Biochemist: A lone tryptophan is the only aromatic residue in this site on Lactobacillus acylphosphatase, the target of our nanobody.

The target sequence is: METWKLVVSGLVQGVGFRWSVLNYAQSLGINGTVKNNADSTVTIILQADKQTVNSFIQNLPKHISPFAKIENIQAEELPGVEKMHDFHVLY

The starting nanobody is: QLQLVESGGGLVQAGGSMRLSCAASGTISRYIMGWHRQAPGKQRELVASIVGELPFYDDSVKGRFTISRDNTKNTVYLQMNSLKVEDTAVYYCAAQDFNDDEPAYWGQGTQVTVSS

Folding the sequences together gives this model.
Amino acid sequence: METWKLVVSGLVQGVGFRWSVLNYAQSLGINGTVKNNADSTVTIILQADKQTVNSFIQNLPKHISPFAKIENIQAEELPGVEKMHDFHVLY
Amino acid sequence: QLQLVESGGGLVQAGGSMRLSCAASGTISRYIMGWHRQAPGKQRELVASIVGELPFYDDSVKGRFTISRDNTKNTVYLQMNSLKVEDTAVYYCAAQDFNDDEPAYWGQGTQVTVSS
């Protein structure tokens, strides 16, 4: 089981983005977290394989607030992360 | 506007290999890049896509095709191995914005023909 860190830039804070990601990830049964960062980006942690993470990103516009605008998504694999058991918002 | 130009198609025997290239007129790092194909009389279908280094493959090509990208050359590749007659199609390169659920930019296509 791989763990992927996605850093999402754009108009992604204060627009319901984290809650949309939570609902979407839960609907797919994907474990992880979502958190607003101090620099106005959002970090999403997904425990899934590369193909599932790609599909998550590709379908994200269907599941997020129309007020959000994604400028870029940077993805990085995180080694050695313990298995998570649900998806939740971090503060 | 991003322009996409495919190359590398042609005639190949079943079981053979072929590599397609897609040259972009500008920066591709901000797009989901993909290869689609359209066989005669069929709808265009997604074959593979790539976000950063995260690939996606249609089940019909998984294990046989490899998508890759070189952001410094603004080029996307599709390595096609173990080709089958049913892989015969026009192959299109596509670029999709993260905010869209469909590609915004398409190449003109390159014909791939797999003979038995």
């Amino acid at each position: 089981m791989e763990t992927w860190k996605l850093v999402v830039s754009g108009l992604v804070q204060g627009v319901g983005f984290r809650w949309s990601v939570l609902n979407y990830a839960q609907s797919l049964g994907i474990n992880g977290t979502v958190k607003n960062n101090a620099d106005s980006t959002v970090t999403i942690i997904l425990q899934a394989d590369k193909q599932t993470v790609n599909s998550f990103i590709q379908n994200l516009p269907k599941h997020i607030s129309p007020f959000a605008k994604i400028e870029n998504i940077q993805a990085e694999e995180l080694p050695g992360v313990e298995k998570m058991h649900d998806f939740h918002v971090l503060y | 506007q991003l322009q996409l130009v495919e190359s590398g198609g042609g005639l190949v025997q079943a079981g053979g290999s072929m590599r397609l290239s897609c040259a972009a007129s500008g920066t591709i790092s901000r797009y989901i890049m993909g290869w689609h194909r359209q066989a005669p009389g069929k709808q265009r279908e997604l074959v593979a896509s790539i976000v950063g280094e995260l690939p996606f493959y249609d089940d019909s090509v998984k294990g046989r095709f490899t998508i890759s990208r070189d952001n410094t050359k603004n080029t996307v590749y599709l390595q096609m191995n173990s080709l089958k007659v049913e892989d015969t199609a026009v192959y299109y390169c596509a670029a999709q914005d993260f905010n869209d659920d469909e590609p915004a930019y398409w190449g003109q296509g390159t014909q791939v023909t797999v003979s038995s």

How should I read the comparisons?

Structural biologist: Every structure and outcome here is a computed prediction, and none comes from an assay. Numbering runs sequentially along each chain, without an antibody scheme. The site spans a helical stretch of the target, from Lys50 to Lys62, and neighbouring strands that carry Trp4, Ile70 and Ile73. Each step mutates the best design so far and is compared with it.

Biochemist: What does Phe98Met, in the nanobody's CDR3, do?

Structural biologist: The variant is predicted to bind far more weakly. Phe98 rests against the target's Ile57, Ile70, Asn72 and Ile73, a largely hydrophobic patch where helix meets strand. With methionine, no reliable complex emerges. It is hydrophobic too, but its flexible chain probably cannot replace a broad, rigid ring.

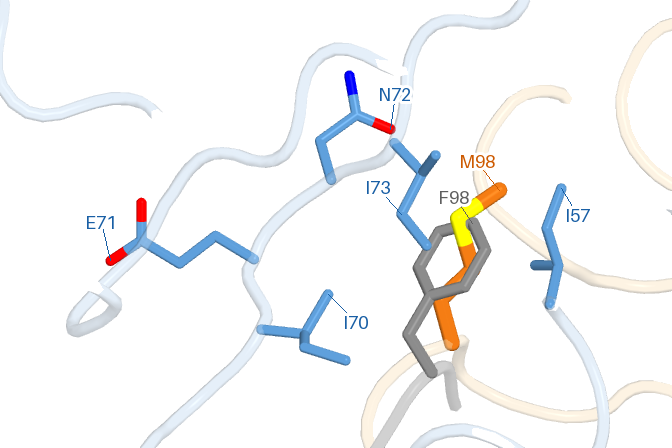
Phe98Met, with the old side chain in gray, the new one in orange, and target Ile57, Ile70, Glu71, Asn72 and Ile73 in blue. The close-ups each come from a single predicted structure, whose polar contacts are dashed; the text goes by what most predictions agree on, which may be fewer bonds.

Biochemist: And Phe56Leu, in CDR2?

Structural biologist: Computed binding goes down sharply. Phe56 lies along the target helix at Gln51, Asn54 and Ser55, whereas the leucine variant cannot be placed with confidence. A flat aromatic face may cover these polar residues better than a smaller, branched side chain.

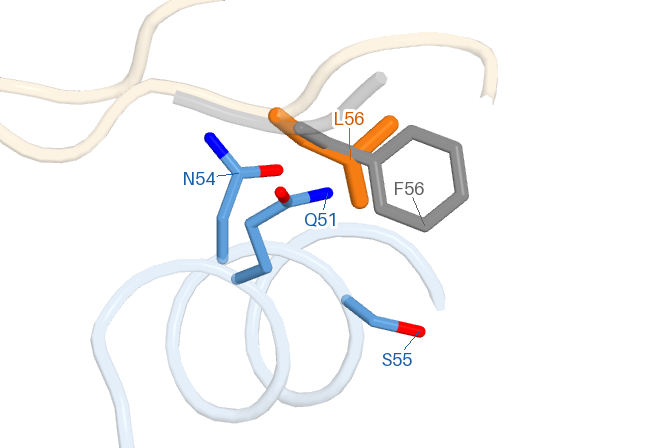
Phe56Leu beside target Gln51, Asn54 and Ser55.

Biochemist: How does Phe98Val fare?

Structural biologist: The predicted effect is strongly negative, and the binding pose becomes uncertain. Valine is presumably too short to span the target isoleucines that the ring reaches.

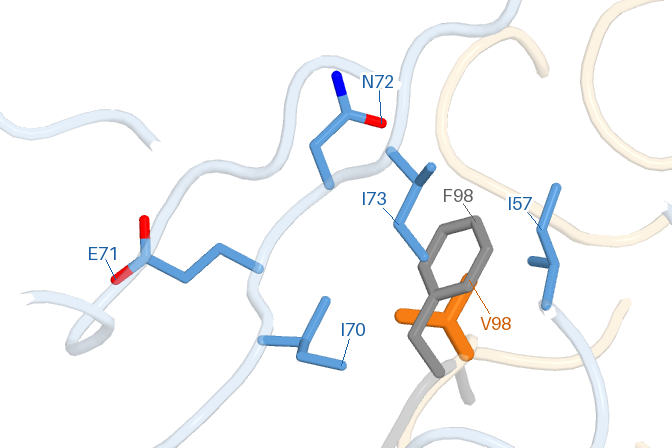
Phe98Val with target Ile57 and Ile70 through Ile73.

Biochemist: What about Asp101Pro, in CDR3?

Structural biologist: That is predicted to boost binding, and it is carried forward. Both residues sit against the target's Lys62, so the contacts alone don't explain the gain. Proline restricts the backbone and may hold the loop in a suitable shape.

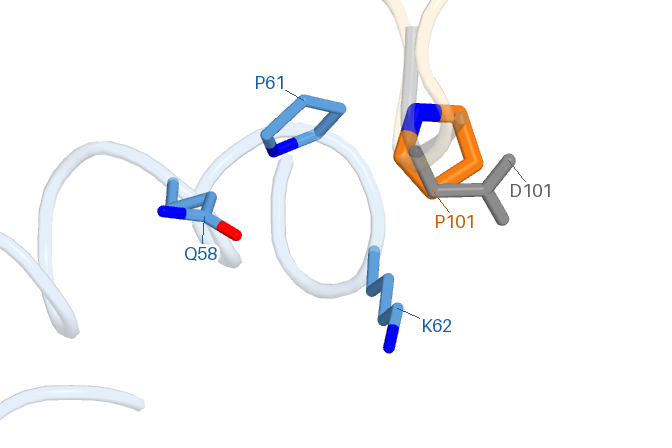
Asp101Pro near target Gln58, Pro61 and Lys62.

Biochemist: What happens with Tyr57Arg, in CDR2?

Structural biologist: Computed binding is essentially unchanged, so tyrosine stays. Either residue hydrogen-bonds to the target's Gln51 through its own backbone, an interaction that needs no particular side chain.

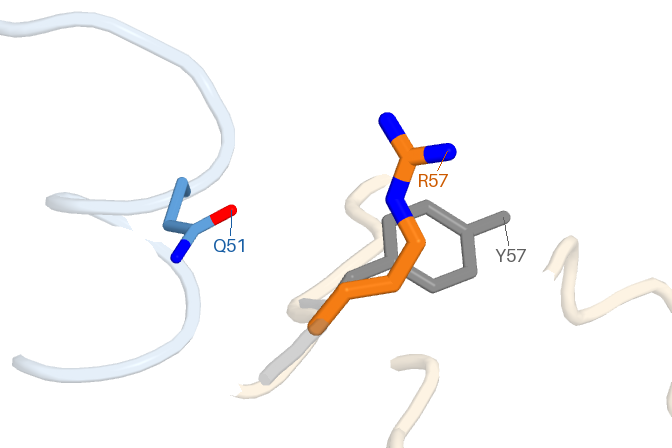
Tyr57Arg next to target Gln51.

Biochemist: And Ser49Asp, also in CDR2?

Structural biologist: It is predicted to diminish binding greatly. Aspartate, like serine, hydrogen-bonds to the target's Asn54 and Gln58. Elsewhere, the binder's Leu54 gains packing against target Asn54, while its Pro101 loses touch with target Lys62. I suspect that a larger, charged group is costly to bury against this helix, even with hydrogen-bond partners available.

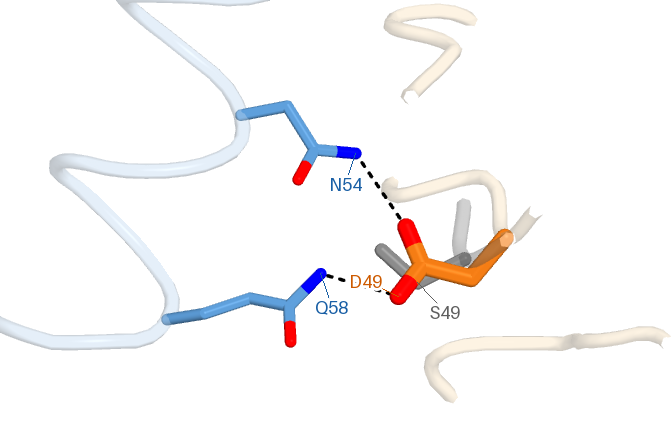
Ser49Asp facing target Asn54 and Gln58.

Biochemist: What does Phe98Asn give?

Structural biologist: A design predicted to bind much more weakly, with no dependable pose. A small polar amide seems a poor match for the target's isoleucines. Together with methionine and valine, it suggests that both size and hydrophobicity matter here.

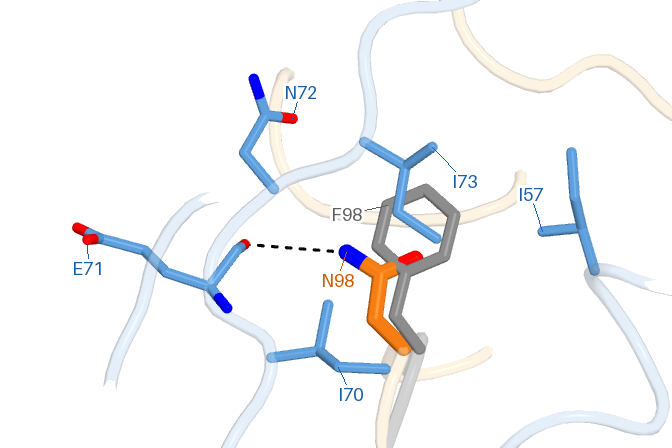
Phe98Asn with target Ile57 and Ile70 through Ile73.

Biochemist: How about Pro55Gly, in CDR2?

Structural biologist: Computed binding goes down steeply. Pro55 leans on the target's Lys50, but the glycine variant's placement is too uncertain to read contacts from. Glycine removes the side chain and frees the backbone, which may leave the loop too mobile.

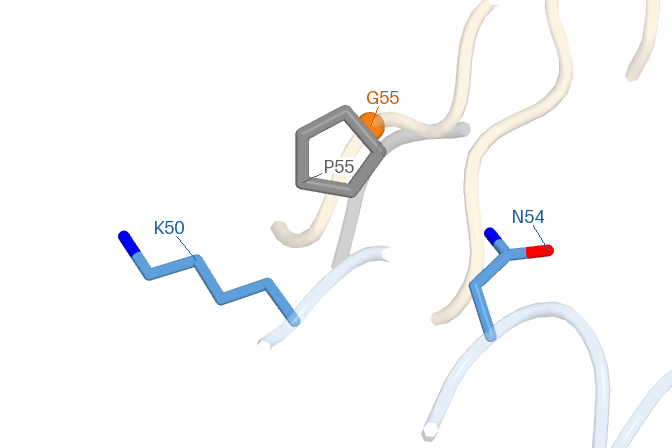
Pro55Gly laid onto the earlier design's pose, with target Lys50 and Asn54.

Biochemist: What is the result of Tyr57Asn?

Structural biologist: The predicted effect is negative. The backbone hydrogen bond to the target's Gln51 survives, so the contacts offer no explanation. Since arginine is tolerated, perhaps a long or bulky side chain supports the local conformation better than asparagine does.

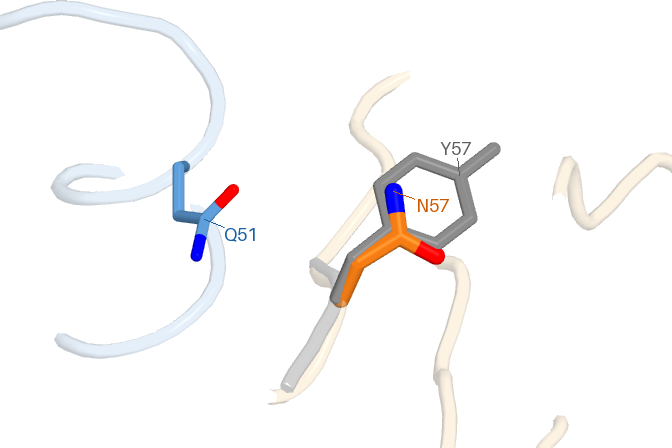
Tyr57Asn beside target Gln51.

Biochemist: And Asp100Ile, in CDR3?

Structural biologist: This variant is predicted to bind more tightly and becomes the best design so far. Aspartate only grazes the target's Gln58 and Pro61, and isoleucine just brushes Pro61. The new packing appears elsewhere, between binder Pro101 and target Pro61, and between binder Leu54 and target Ala75. The benefit may therefore be indirect, with removal of a charge letting the nanobody settle more closely.

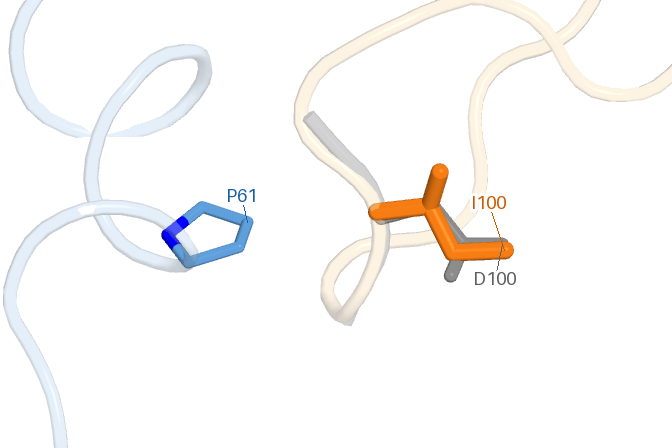
Asp100Ile near target Pro61.

Biochemist: With Ile100 in place, what does Pro101Asp do?

Structural biologist: It is predicted to diminish binding, so proline stays. The binder's proline touches the target's Pro61 and Lys62, while aspartate keeps only Lys62. Losing the nonpolar contact between the proline rings is a plausible cause.

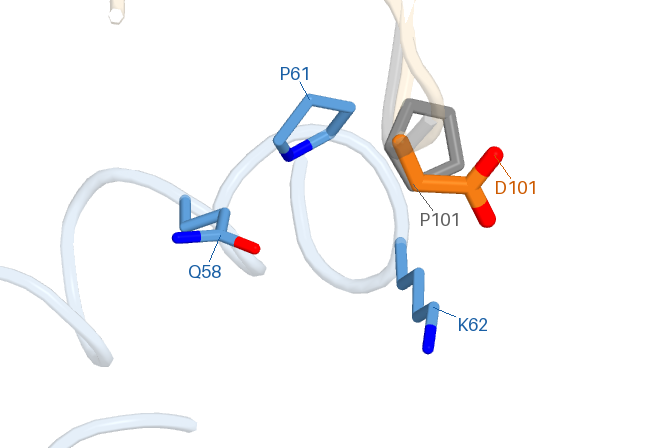
Pro101Asp with target Gln58, Pro61 and Lys62.

Biochemist: And Tyr57Asn on this background?

Structural biologist: Here the predicted effect is strongly negative. Once more the backbone bond to the target's Gln51 persists, and the contacts explain neither the loss nor its greater size.

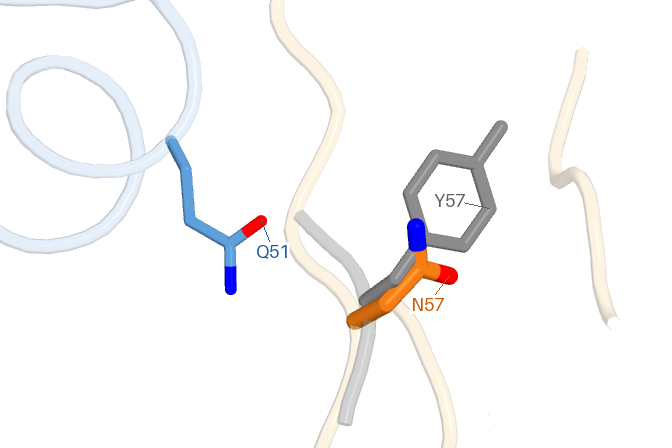
Tyr57Asn shown with target Gln51.

Biochemist: The next step is Asn99Tyr, in CDR3. How does it compare?

Structural biologist: It is predicted to bind far more weakly. Both side chains lie against the target's Lys69 and Ile70, but only asparagine hydrogen-bonds to the Ile70 backbone. The binder's Val51 also loses contact with target Asn54. The short amide probably meets that backbone at a distance and angle that tyrosine cannot match.

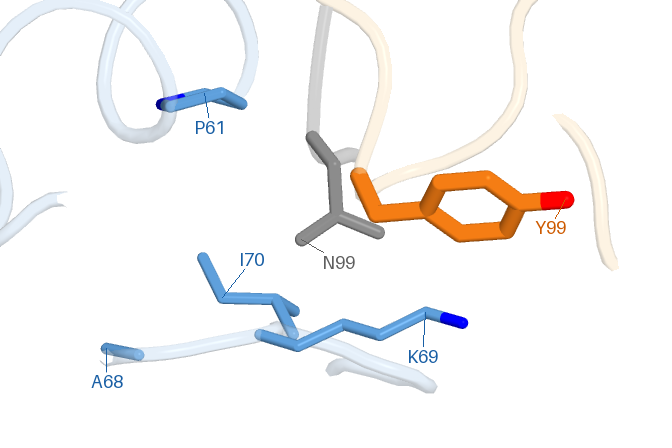
Asn99Tyr among target Pro61, Ala68, Lys69 and Ile70.

Biochemist: What about Pro55His?

Structural biologist: Computed binding goes up, and histidine is kept. It hardly reaches the target's Lys50, where proline rests, but the surrounding contacts shift. The binder's Glu53 gains a backbone-to-backbone hydrogen bond with target Ala75 and packs against Glu76, while binder Leu54 gains packing on target Asn54. In exchange, binder Ser49 loses its bond to target Gln58, and binder Val51 eases off target Asn54 and Ile57. Histidine may let CDR2 approach the target strand without making it as loose as glycine would.

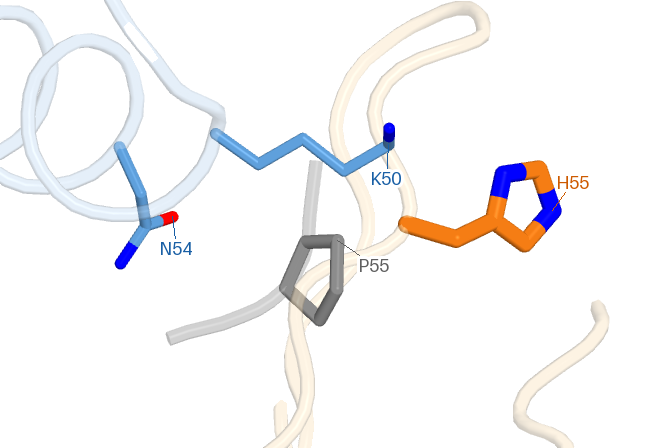
Pro55His near target Lys50 and Asn54.

Biochemist: How does Gln96Leu, in CDR3, turn out?

Structural biologist: It is predicted to diminish binding severely. Gln96 lies against the target's Gln58 and hydrogen-bonds to its backbone. Leucine's side chain cannot make that bond and scarcely contacts Gln58, and binder Pro101 loses its packing on target Pro61. The amide appears to anchor CDR3 to the helix.

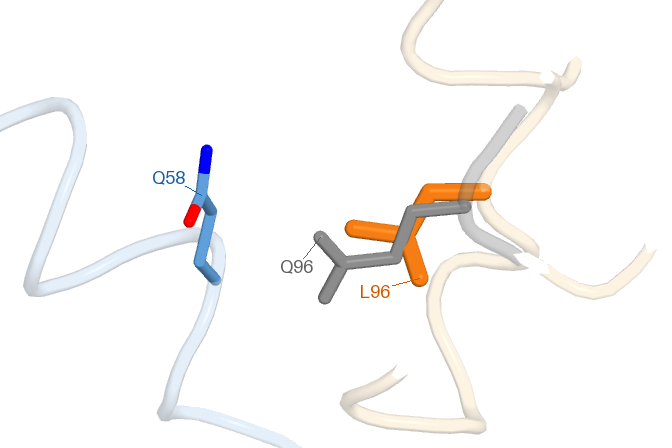
Gln96Leu facing target Gln58.

Biochemist: And Val51Met, in CDR2?

Structural biologist: Computed binding goes down a long way. Valine only skims the target's Ile57, Ile73 and Ala75, whereas methionine packs against both isoleucines. However, binder Glu53 loses its backbone bond with target Ala75, and binder Gln96 its packing on target Gln58. The longer side chain may act as a wedge, gaining local contact at the expense of the wider fit.

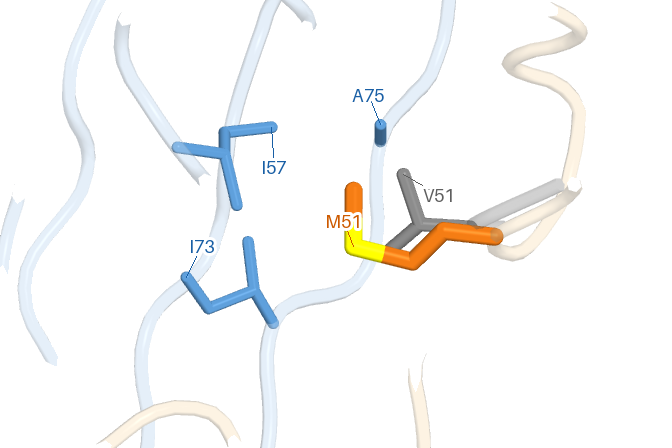
Val51Met with target Ile57, Ile73 and Ala75.

Biochemist: What does Pro101Asp do now that the binder carries His55?

Structural biologist: The predicted effect is large and negative. Aspartate stays against the target's Lys62 and even forms a salt bridge with it, but gives up target Pro61, while binder Gln96 loses packing on target Gln58. A surface salt bridge competes with water, and this one apparently cannot make up for proline's shape and rigidity.

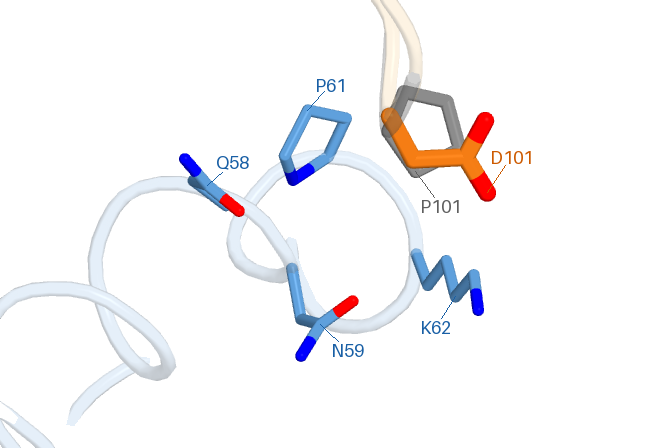
Pro101Asp beside target Gln58, Asn59, Pro61 and Lys62.

Biochemist: And Gln96Gly?

Structural biologist: That variant is predicted to bind much more weakly and has no trustworthy pose. Glycine removes the side chain that bonds to the backbone of the target's Gln58. As with leucine, the missing amide is a likely cause, perhaps compounded by a looser loop.

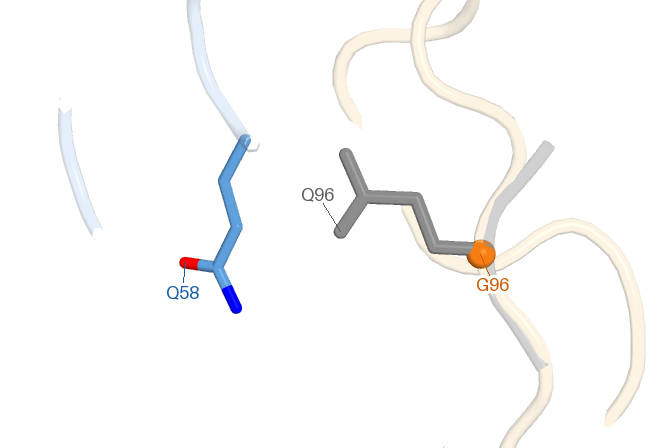
Pro-contact residue Gln58 of the target with Gln96Gly, the variant laid onto the earlier design's pose.

Biochemist: Which design comes out best overall?

Structural biologist: The one carrying Pro55His + Asp100Ile + Asp101Pro. It is predicted to bind far more tightly than the start, and its interface is modelled with confidence.

Its sequence is: QLQLVESGGGLVQAGGSMRLSCAASGTISRYIMGWHRQAPGKQRELVASIVGELHFYDDSVKGRFTISRDNTKNTVYLQMNSLKVEDTAVYYCAAQDFNIPEPAYWGQGTQVTVSS

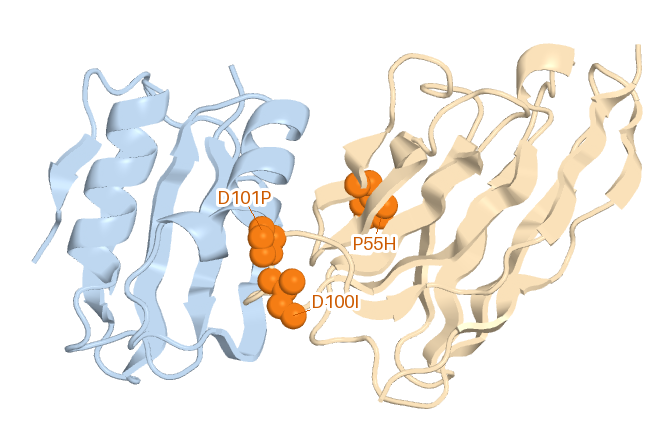
The whole final complex, with the target in pale blue, the binder in pale orange and the side chains that differ from the start as orange spheres.

Biochemist: So what does this target want from a binder?

Structural biologist: The predictions favor aromatic rings at binder positions 98 and 56, with Phe98 on the target's isoleucine patch and Phe56 along its helix. They also favor amides that reach the target backbone, from Gln96 to Gln58 and from Asn99 to Ile70. In the final model, binder Leu54 covers target Trp4 and the adjacent helix, binder Ile32 meets target Ile57 and Gln58, and binder Arg30 forms a salt bridge with target Glu71, though no mutation tests those positions.

Around these anchors, the binder does best with a small, neutral serine at 49, a compact valine at 51, histidine at 55, tyrosine or arginine at 57, and nonpolar isoleucine and proline at 100 and 101. The predictions argue against aspartate at 49, 100 or 101, glycine at 55 or 96, and asparagine at 57. They also disfavor shrinking either aromatic anchor, or adding hydrophobic bulk at the cost of a hydrogen bond to the target's backbone.